# Refining a nanobody against a HicA family toxin

The nanobody covered a mixed surface on its target, a type II toxin-antitoxin system HicA family toxin from Pseudomonadota: a partly hydrophobic helix face, neighbouring strands rich in basic side chains, and polar loops. All structures were computed, and effects on binding were predicted by scoring their interfaces, not measured.

Target sequence: MYNIQKKRKGKQKCLPYGYNTWQGGAVKQSEFRRWLESQGVDVTNGTNHLKLRYHDKRSVMPRHPGDEIKDTLRKAILKQLGLN

Starting nanobody: QVQLVESGGGVVQPGRSLRLSCAASGFDFSLMVLGWYRQAPGKQRELVARIDIDGRIRNYADSVKGRFTISRDNSKNTMYLQMNSLKPEDTAVYYCAANDAWTDDDEYKYWGQGTQVTVSS

In silico complex, binder last:
Amino acid sequence: MYNIQKKRKGKQKCLPYGYNTWQGGAVKQSEFRRWLESQGVDVTNGTNHLKLRYHDKRSVMPRHPGDEIKDTLRKAILKQLGLN
Amino acid sequence: QVQLVESGGGVVQPGRSLRLSCAASGFDFSLMVLGWYRQAPGKQRELVARIDIDGRIRNYADSVKGRFTISRDNSKNTMYLQMNSLKPEDTAVYYCAANDAWTDDDEYKYWGQGTQVTVSS
């Protein structure tokens, strides 16, 4: 997470170092949420899930912050938000 | 569009096992809340098991706890129901169901056509 995206870069998408390449130590839900917020994703509480909004796109994620998020779910969320 | 197709139903003797599969297409399967419902003749359709997008959050009807296990394999767009120690009372048409996790409600918008499970001697 050391390559924090600078919002002033505009069209360039800068993913944090290691997010797509994390080995064995899957991304925690709290870490993924923090990264999403750093990208400008709006995060609000739903009944069972966090609701994610980015521009005119939307998605969800689990809200168990100490738990890991599976790679397939994380990738699906990014695709739904247009951040992949 | 979402399509859900159940398979694995059949006629079995009490005490035996069956594994149901639900193959899905047309949506981002990983972001769907999934469930199995069943309907016996003359009865209302009831929830059997559900599994969240996390895959770790699973809920079961009391009548099947300890005997049935719901699971999902997002890489294959498939949900499963392992049914062990089957009883005649488990006889029903079993439906897989799915809903967009965004709606965050108890209703399932998408349904399969069902697969018959019959448990009898």
């Amino acid at each position: 997470m050391y390559n924090i995206q600078k919002k002033r870069k505009g069209k360039q998408k800068c993913l944090p170092y290691g997010y797509n390449t994390w080995q064995g130590g899957a991304v925690k839900q709290s870490e993924f949420r923090r990264w999403l917020e750093s990208q400008g994703v709006d995060v609000t509480n739903g009944t069972n899930h966090l609701k994610l909004r980015y521009h005119d796109k939307r998605s969800v994620m689990p809200r168990h912050p100490g738990d890991e998020i599976k790679d397939t779910l994380r990738k699906a969320i990014l695709k739904q938000l247009g951040l992949n | 569009q979402v399509q859900l197709v159940e398979s694995g139903g059949g006629v079995v003797q009490p005490g035996r096992s069956l594994r149901l599969s639900c193959a899905a297409s047309g949506f981002d399967f990983s972001l769907m809340v999934l469930g199995w419902y069943r309907q016996a003749p003359g009865k209302q359709r009831e929830l059997v098991a559900r599994i969240d997008i996390d895959g770790r959050i699973r809920n079961y009807a009391d009548s099947v706890k300890g005997r049935f296990t719901i699971s999902r394999d997002n890489s294959k767009n498939t949900m499963y129901l392992q049914m062990n120690s089957l009883k005649p009372e488990d006889t029903a048409v079993y439906y897989c169901a799915a809903n967009d996790a965004w709606t965050d409600d108890d209703e399932y918008k998408y349904w399969g056509q069902g697969t018959q499970v019959t448990v009898s001697s």

Numbering runs sequentially along each chain, without an antibody scheme, and residues belong to the nanobody unless marked as the target's.

Initially, CDR1 lay against the target helix around Leu73. CDR2 reached target His49 and the stretch from Met61 to Asp67. In CDR3, Trp102 rested on the strands, while Asp104 met the target's Thr47–His49 loop. Each candidate was built from, and compared with, the incumbent, the best design so far.

## 1. p.Ser30Asn and p.Trp102Met

This candidate was inferior by the score, so the starting design stayed. Asn30 added a hydrogen bond to target Thr72. Met102, however, lost tryptophan's contacts with target Lys51 and Arg53, including a backbone hydrogen bond to the former. A flexible chain may cover these strands less well than a broad ring, though neither change was isolated.

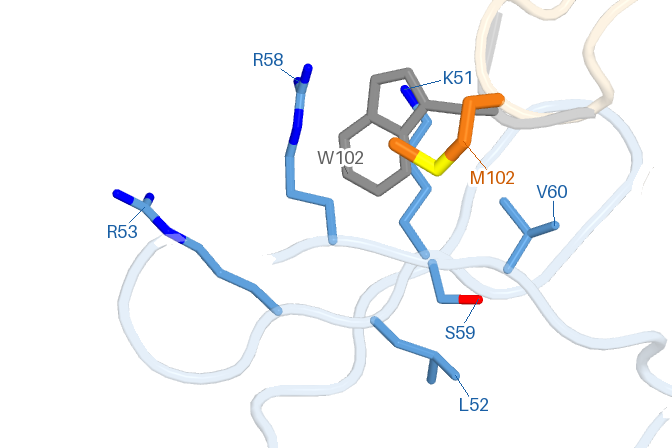
p.Trp102Met near target Lys51, Arg53 and Arg58, with the old side chain gray, the new orange and target residues blue. In every panel, a dashed line is a polar contact in that particular model; some don't hold up in repeat predictions, and the text doesn't count them.

## 2. p.Ser30Ala

Superior by the score, p.Ser30Ala gave a new incumbent. Like serine, alanine rested against target Leu73. Removing the hydroxyl plausibly suited this hydrophobic neighbour, since burying a polar group without a partner is costly.

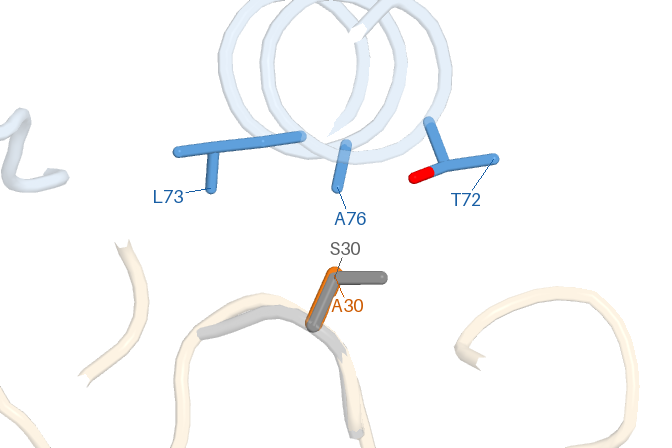
p.Ser30Ala beside target Thr72, Leu73 and Ala76.

## 3. p.Ile53Leu and p.Asp104Ser

The pair proved far inferior and was dropped. In CDR2, Leu53 still touched target His49 and Leu73 but no longer Met61 or Pro62, suggesting that branching mattered as well as hydrophobicity. Ser104 gave up aspartate's hydrogen bonds to target Thr47 and Asn48, and Trp102 lost its backbone bond to target Lys51.

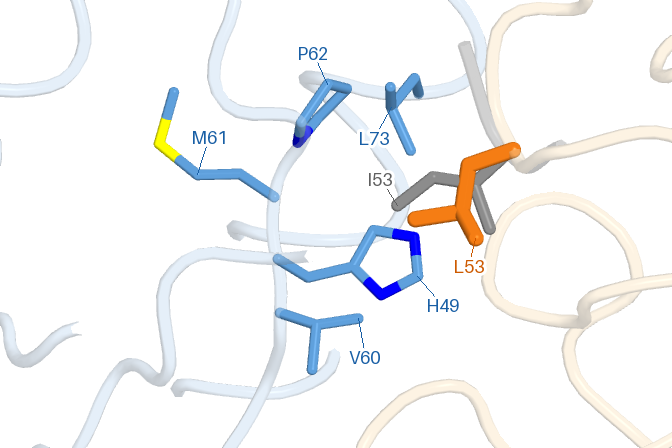
p.Ile53Leu among target His49, Met61, Pro62 and Leu73.

## 4. p.Asp104Glu

By the score, p.Asp104Glu was about level with the incumbent and was not adopted. The longer acid preserved the hydrogen bonds to target Thr47 and Asn48 and also reached the backbone of target His49. An extra bond thus brought no clear predicted benefit.

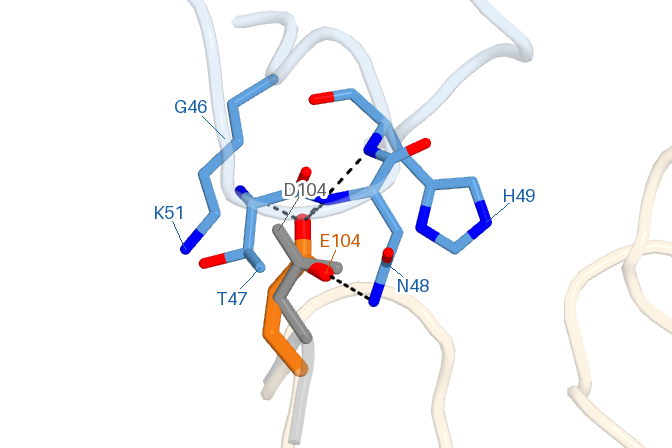
p.Asp104Glu at target Thr47, Asn48 and His49.

## 5. p.Leu31Ile, p.Gly55Asn and p.Asp104Pro

These changes scored as inferior and were set aside. Ile31 in CDR1 exchanged target Leu73 and Ala76 for Val60, while Asn55 in CDR2 found no stable partner. Pro104, lacking a carboxylate to accept hydrogen bonds, let go of the target loop. Trp102 again lost its bond to target Lys51.

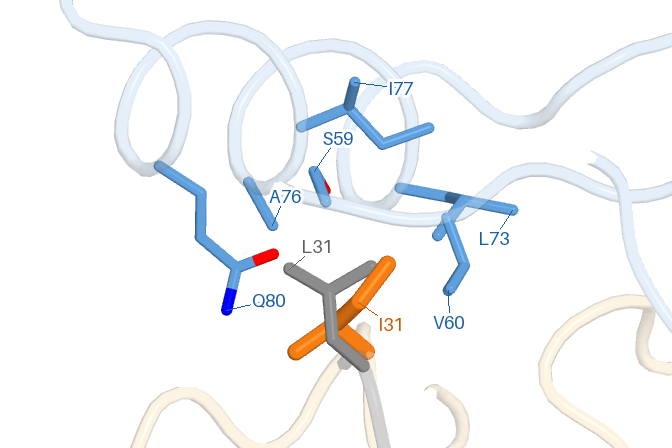
p.Leu31Ile with target Val60, Leu73, Ala76 and Gln80.

## 6. p.Met32Tyr, p.Thr103Glu and p.Asp104Glu

The combination was superior by the score, and all three changes were carried forward. Tyr32 in CDR1, like methionine, made no consistent target contact, and Glu103 in CDR3 only grazed target Arg58. Glu104 bonded to the loop as in candidate 4 and also touched target Gly46. Because it had been neutral alone, the gain probably involved its companions, perhaps through loop shape or attraction to the basic strands.

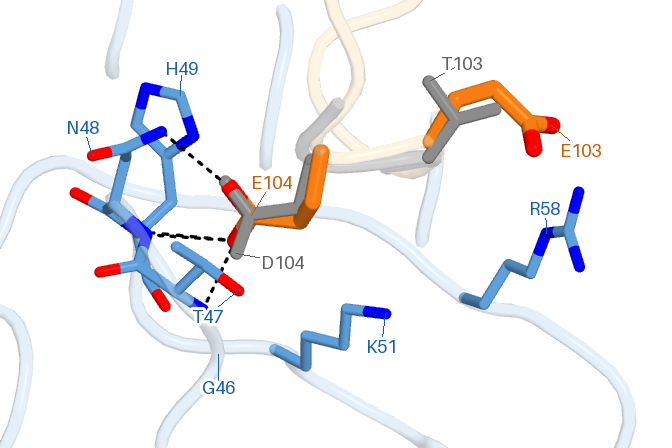
p.Asp104Glu and p.Thr103Glu near target Gly46–His49 and Arg58.

## 7. p.Ala30Arg, p.Asp54Ser and p.Ala101Leu

This candidate was rejected as far inferior. It could not be placed reliably on the target, so its contacts were unknown. Previously, Ala30 had met target Leu73, Asp54 had bonded to target Gln29, and Ala101 had skimmed target His49 and Val60. Crowding from the two enlarged side chains was one possible cause.

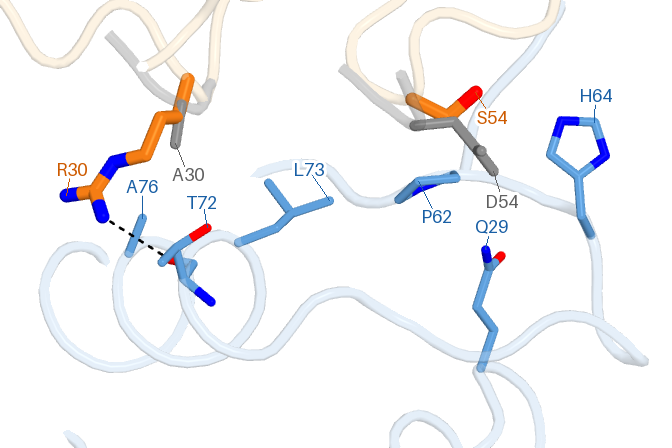
p.Ala30Arg and p.Asp54Ser with target Gln29, Pro62 and Leu73.

## 8. p.Asp28Glu, p.Arg56Lys and p.Ala101Leu

The score put this trio far below the incumbent, which stayed. Glu28 traded a hydrogen bond to target Gln80 for a salt bridge to target Lys79, and Lys56 kept the bridge to target Asp67. Leu101 pressed against target His49 and Val60, while Trp102 left that valine and Ala30 left target Leu73. The larger residue at 101 may have shifted the fit, but it was never tested alone.

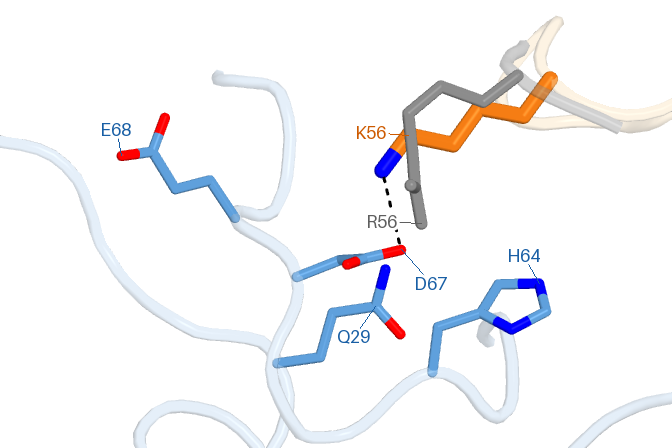
p.Arg56Lys near target His64, Asp67 and Glu68.

## 9. p.Asp54Thr and p.Glu104Arg

Far inferior by the score, this pair was discarded. Thr54 stayed against target Pro62 but lost the bond to target Gln29. Arg104 made no lasting contact, and Asp52 parted from target His49. The loop's backbone NH groups would be expected to suit a carboxylate better than arginine, itself a hydrogen-bond donor.

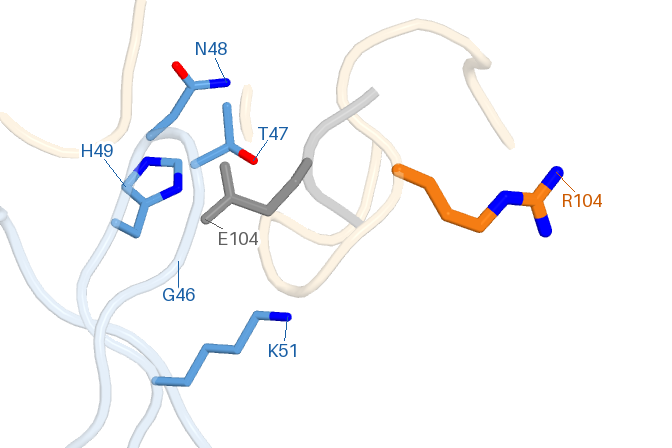
p.Glu104Arg beside target Gly46–His49.

## 10. p.Ile57Thr and p.Trp102Tyr

The result was roughly a tie, leaving the incumbent in place. Thr57 in CDR2 only brushed target His64, where isoleucine had rested. Tyr102 lost target Arg53 and Val60 but retained Lys51, Arg58 and Ser59, along with the backbone bond. A smaller aromatic ring apparently did much of tryptophan's work.

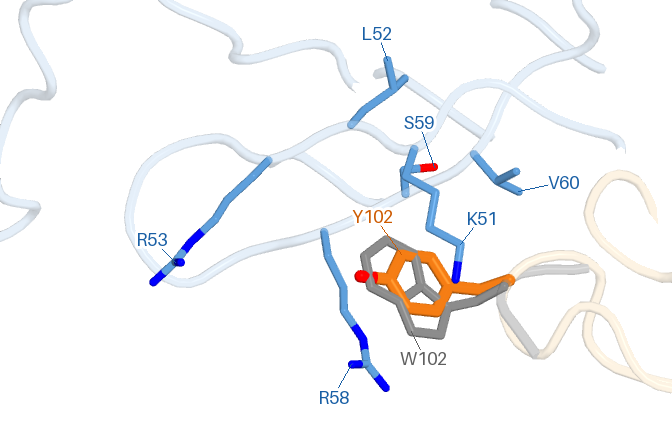
p.Trp102Tyr against target Lys51, Arg53 and Arg58–Val60.

## 11. p.Ala30Ser

Restoring serine was inferior by the score, so Ala30 remained. Both residues touched target Leu73, but framework Asn74 now lost its hydrogen bond to target Thr72. This reversal supported the preference seen in candidate 2, now in a different background.

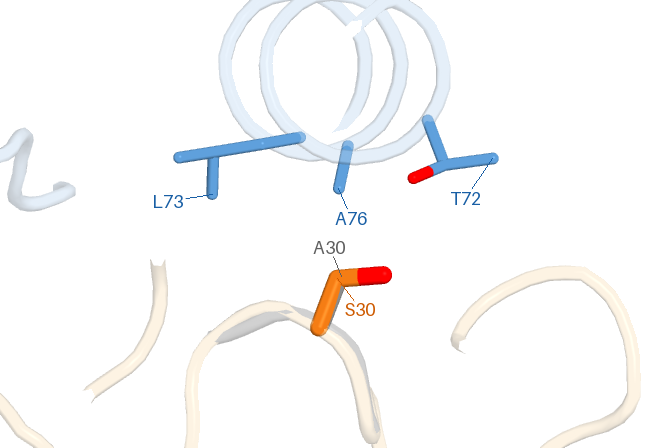
p.Ala30Ser next to target Thr72, Leu73 and Ala76.

## 12. p.Asp28Asn and p.Ile57Lys

Neither clearly superior nor inferior, this candidate was not retained. Asn28 lost the hydrogen bond to target Gln80, while Lys57 left target His64 and bonded to target Asn48. The effects may have cancelled, or both may have been small.

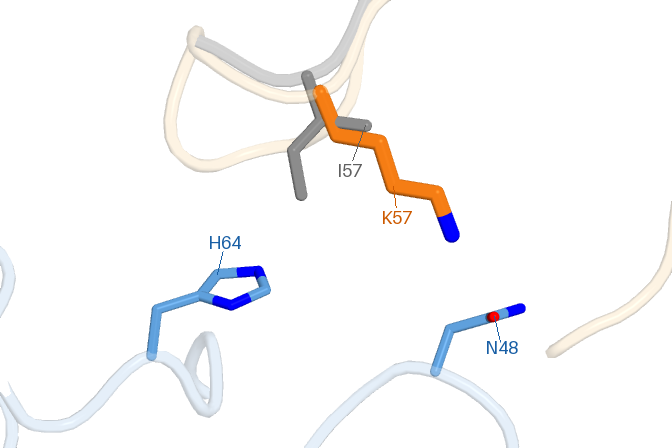
p.Ile57Lys with target Asn48 and His64.

## 13. p.Gly55Lys and p.Arg56Lys

The two lysines left the score essentially unchanged, and the incumbent stood. Lys55, like glycine, scarcely reached target Lys70. Lys56 lost arginine's salt bridge to target Asp67, suggesting that this bridge contributed little, as is common when water competes for the charges.

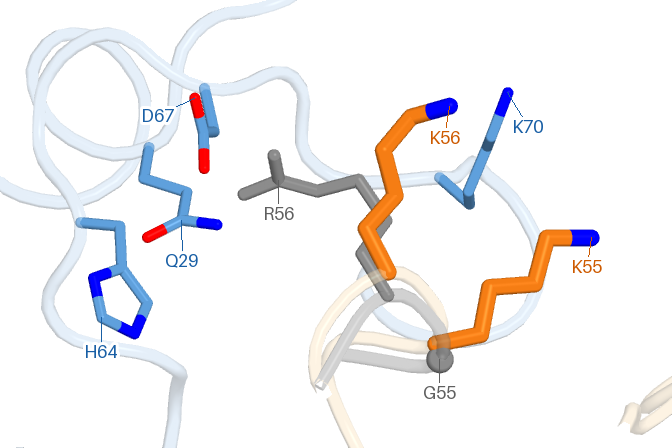
p.Arg56Lys and p.Gly55Lys near target Asp67 and Lys70.

## 14. p.Glu104Tyr

On its own, p.Glu104Tyr was inferior and went no further. Tyrosine leaned on target Asn48 but made none of glutamate's hydrogen bonds, and Trp102 lost its bond to target Lys51. A new salt bridge from Glu103 to target Arg58 evidently did not compensate. This isolated change argued for an acid at 104.

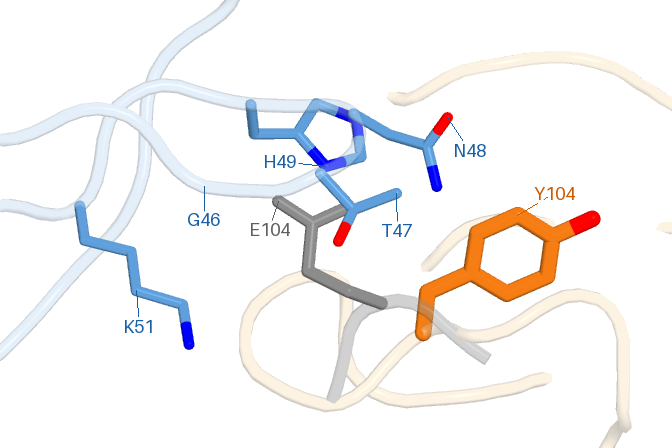
p.Glu104Tyr at target Gly46–His49 and Lys51.

## 15. p.Ile57Thr and p.Asp105Ser

Together these changes were superior by the score, and both entered the incumbent. Thr57 had only marginal contact with target His64, and position 105 in CDR3 had no regular partner before or after. Glu104 and the Ala101 backbone gained hydrogen bonds to target His49. Yet those bonds and Thr57 had also appeared in the tied candidate 10, so the contacts did not explain the gain.

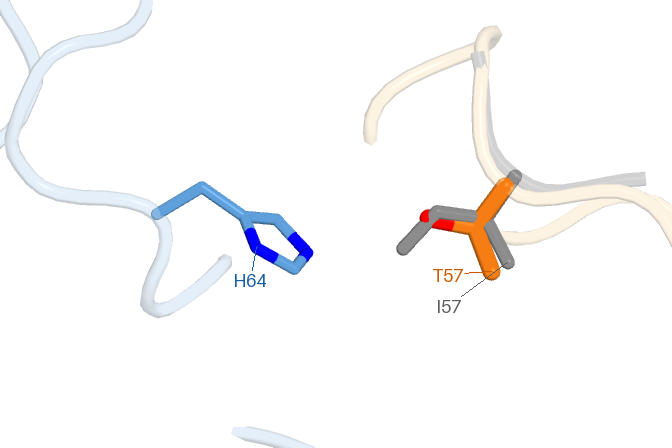
p.Ile57Thr beside target His64.

## 16. p.Leu31His, p.Asp52Tyr and p.Ile53Lys

This set was far inferior, and the incumbent held. No dependable binding arrangement emerged. Leu31 and Ile53 had shared target Leu73, and Asp52 had bonded to target His49. Placing polar or charged groups on a hydrophobic patch while replacing a small acid with a bulky ring probably disrupted the fit, though individual effects could not be separated.

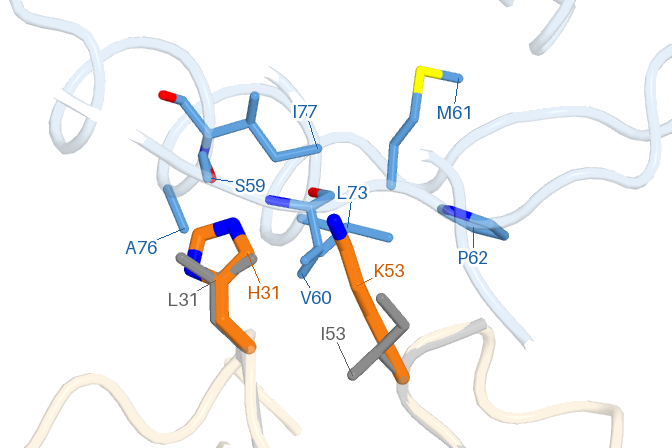
p.Ile53Lys and p.Leu31His, overlaid on the earlier design's pose, near target Met61, Pro62, Leu73 and Ala76.

## The resulting design

Candidate 15 was the best overall, far superior to the start by the score, with a confidently predicted interface. It carried p.Ser30Ala, p.Met32Tyr, p.Ile57Thr, p.Thr103Glu, p.Asp104Glu and p.Asp105Ser.

Final nanobody: QVQLVESGGGVVQPGRSLRLSCAASGFDFALYVLGWYRQAPGKQRELVARIDIDGRTRNYADSVKGRFTISRDNSKNTMYLQMNSLKPEDTAVYYCAANDAWEESDEYKYWGQGTQVTVSS

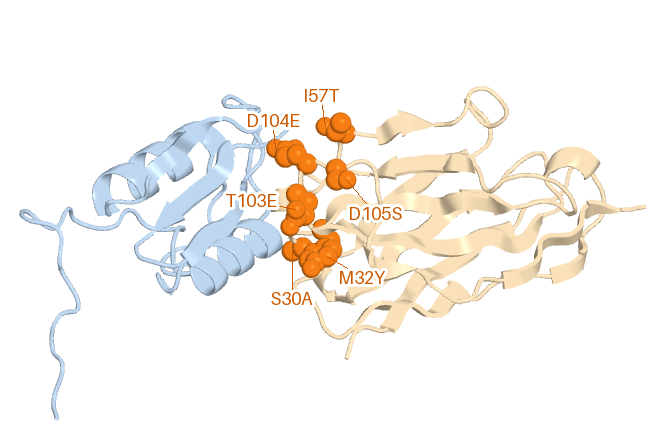
The final complex, with the target pale blue, the nanobody pale orange and side chains differing from the start as orange spheres.

## What the predictions favored

Against the target's hydrophobic surface around Leu73 and Pro62, the predictions favored a small nonpolar Ala30 alongside Leu31 and Ile53, although the latter two were only changed in combinations. The target's Gly46–His49 loop suited an acid at 104, either aspartate or glutamate, with Asp52 also bonding to target His49. The strands suited an aromatic ring at 102. Positions 55 to 57 were more tolerant.

The predictions argued against serine at 30 and against losing the carboxylate at 104. Less certainly, because the changes came in groups, they disfavored methionine at 102, bulk at 101, replacement of Asp52 or Asp54, and polar or differently branched side chains at 31 and 53.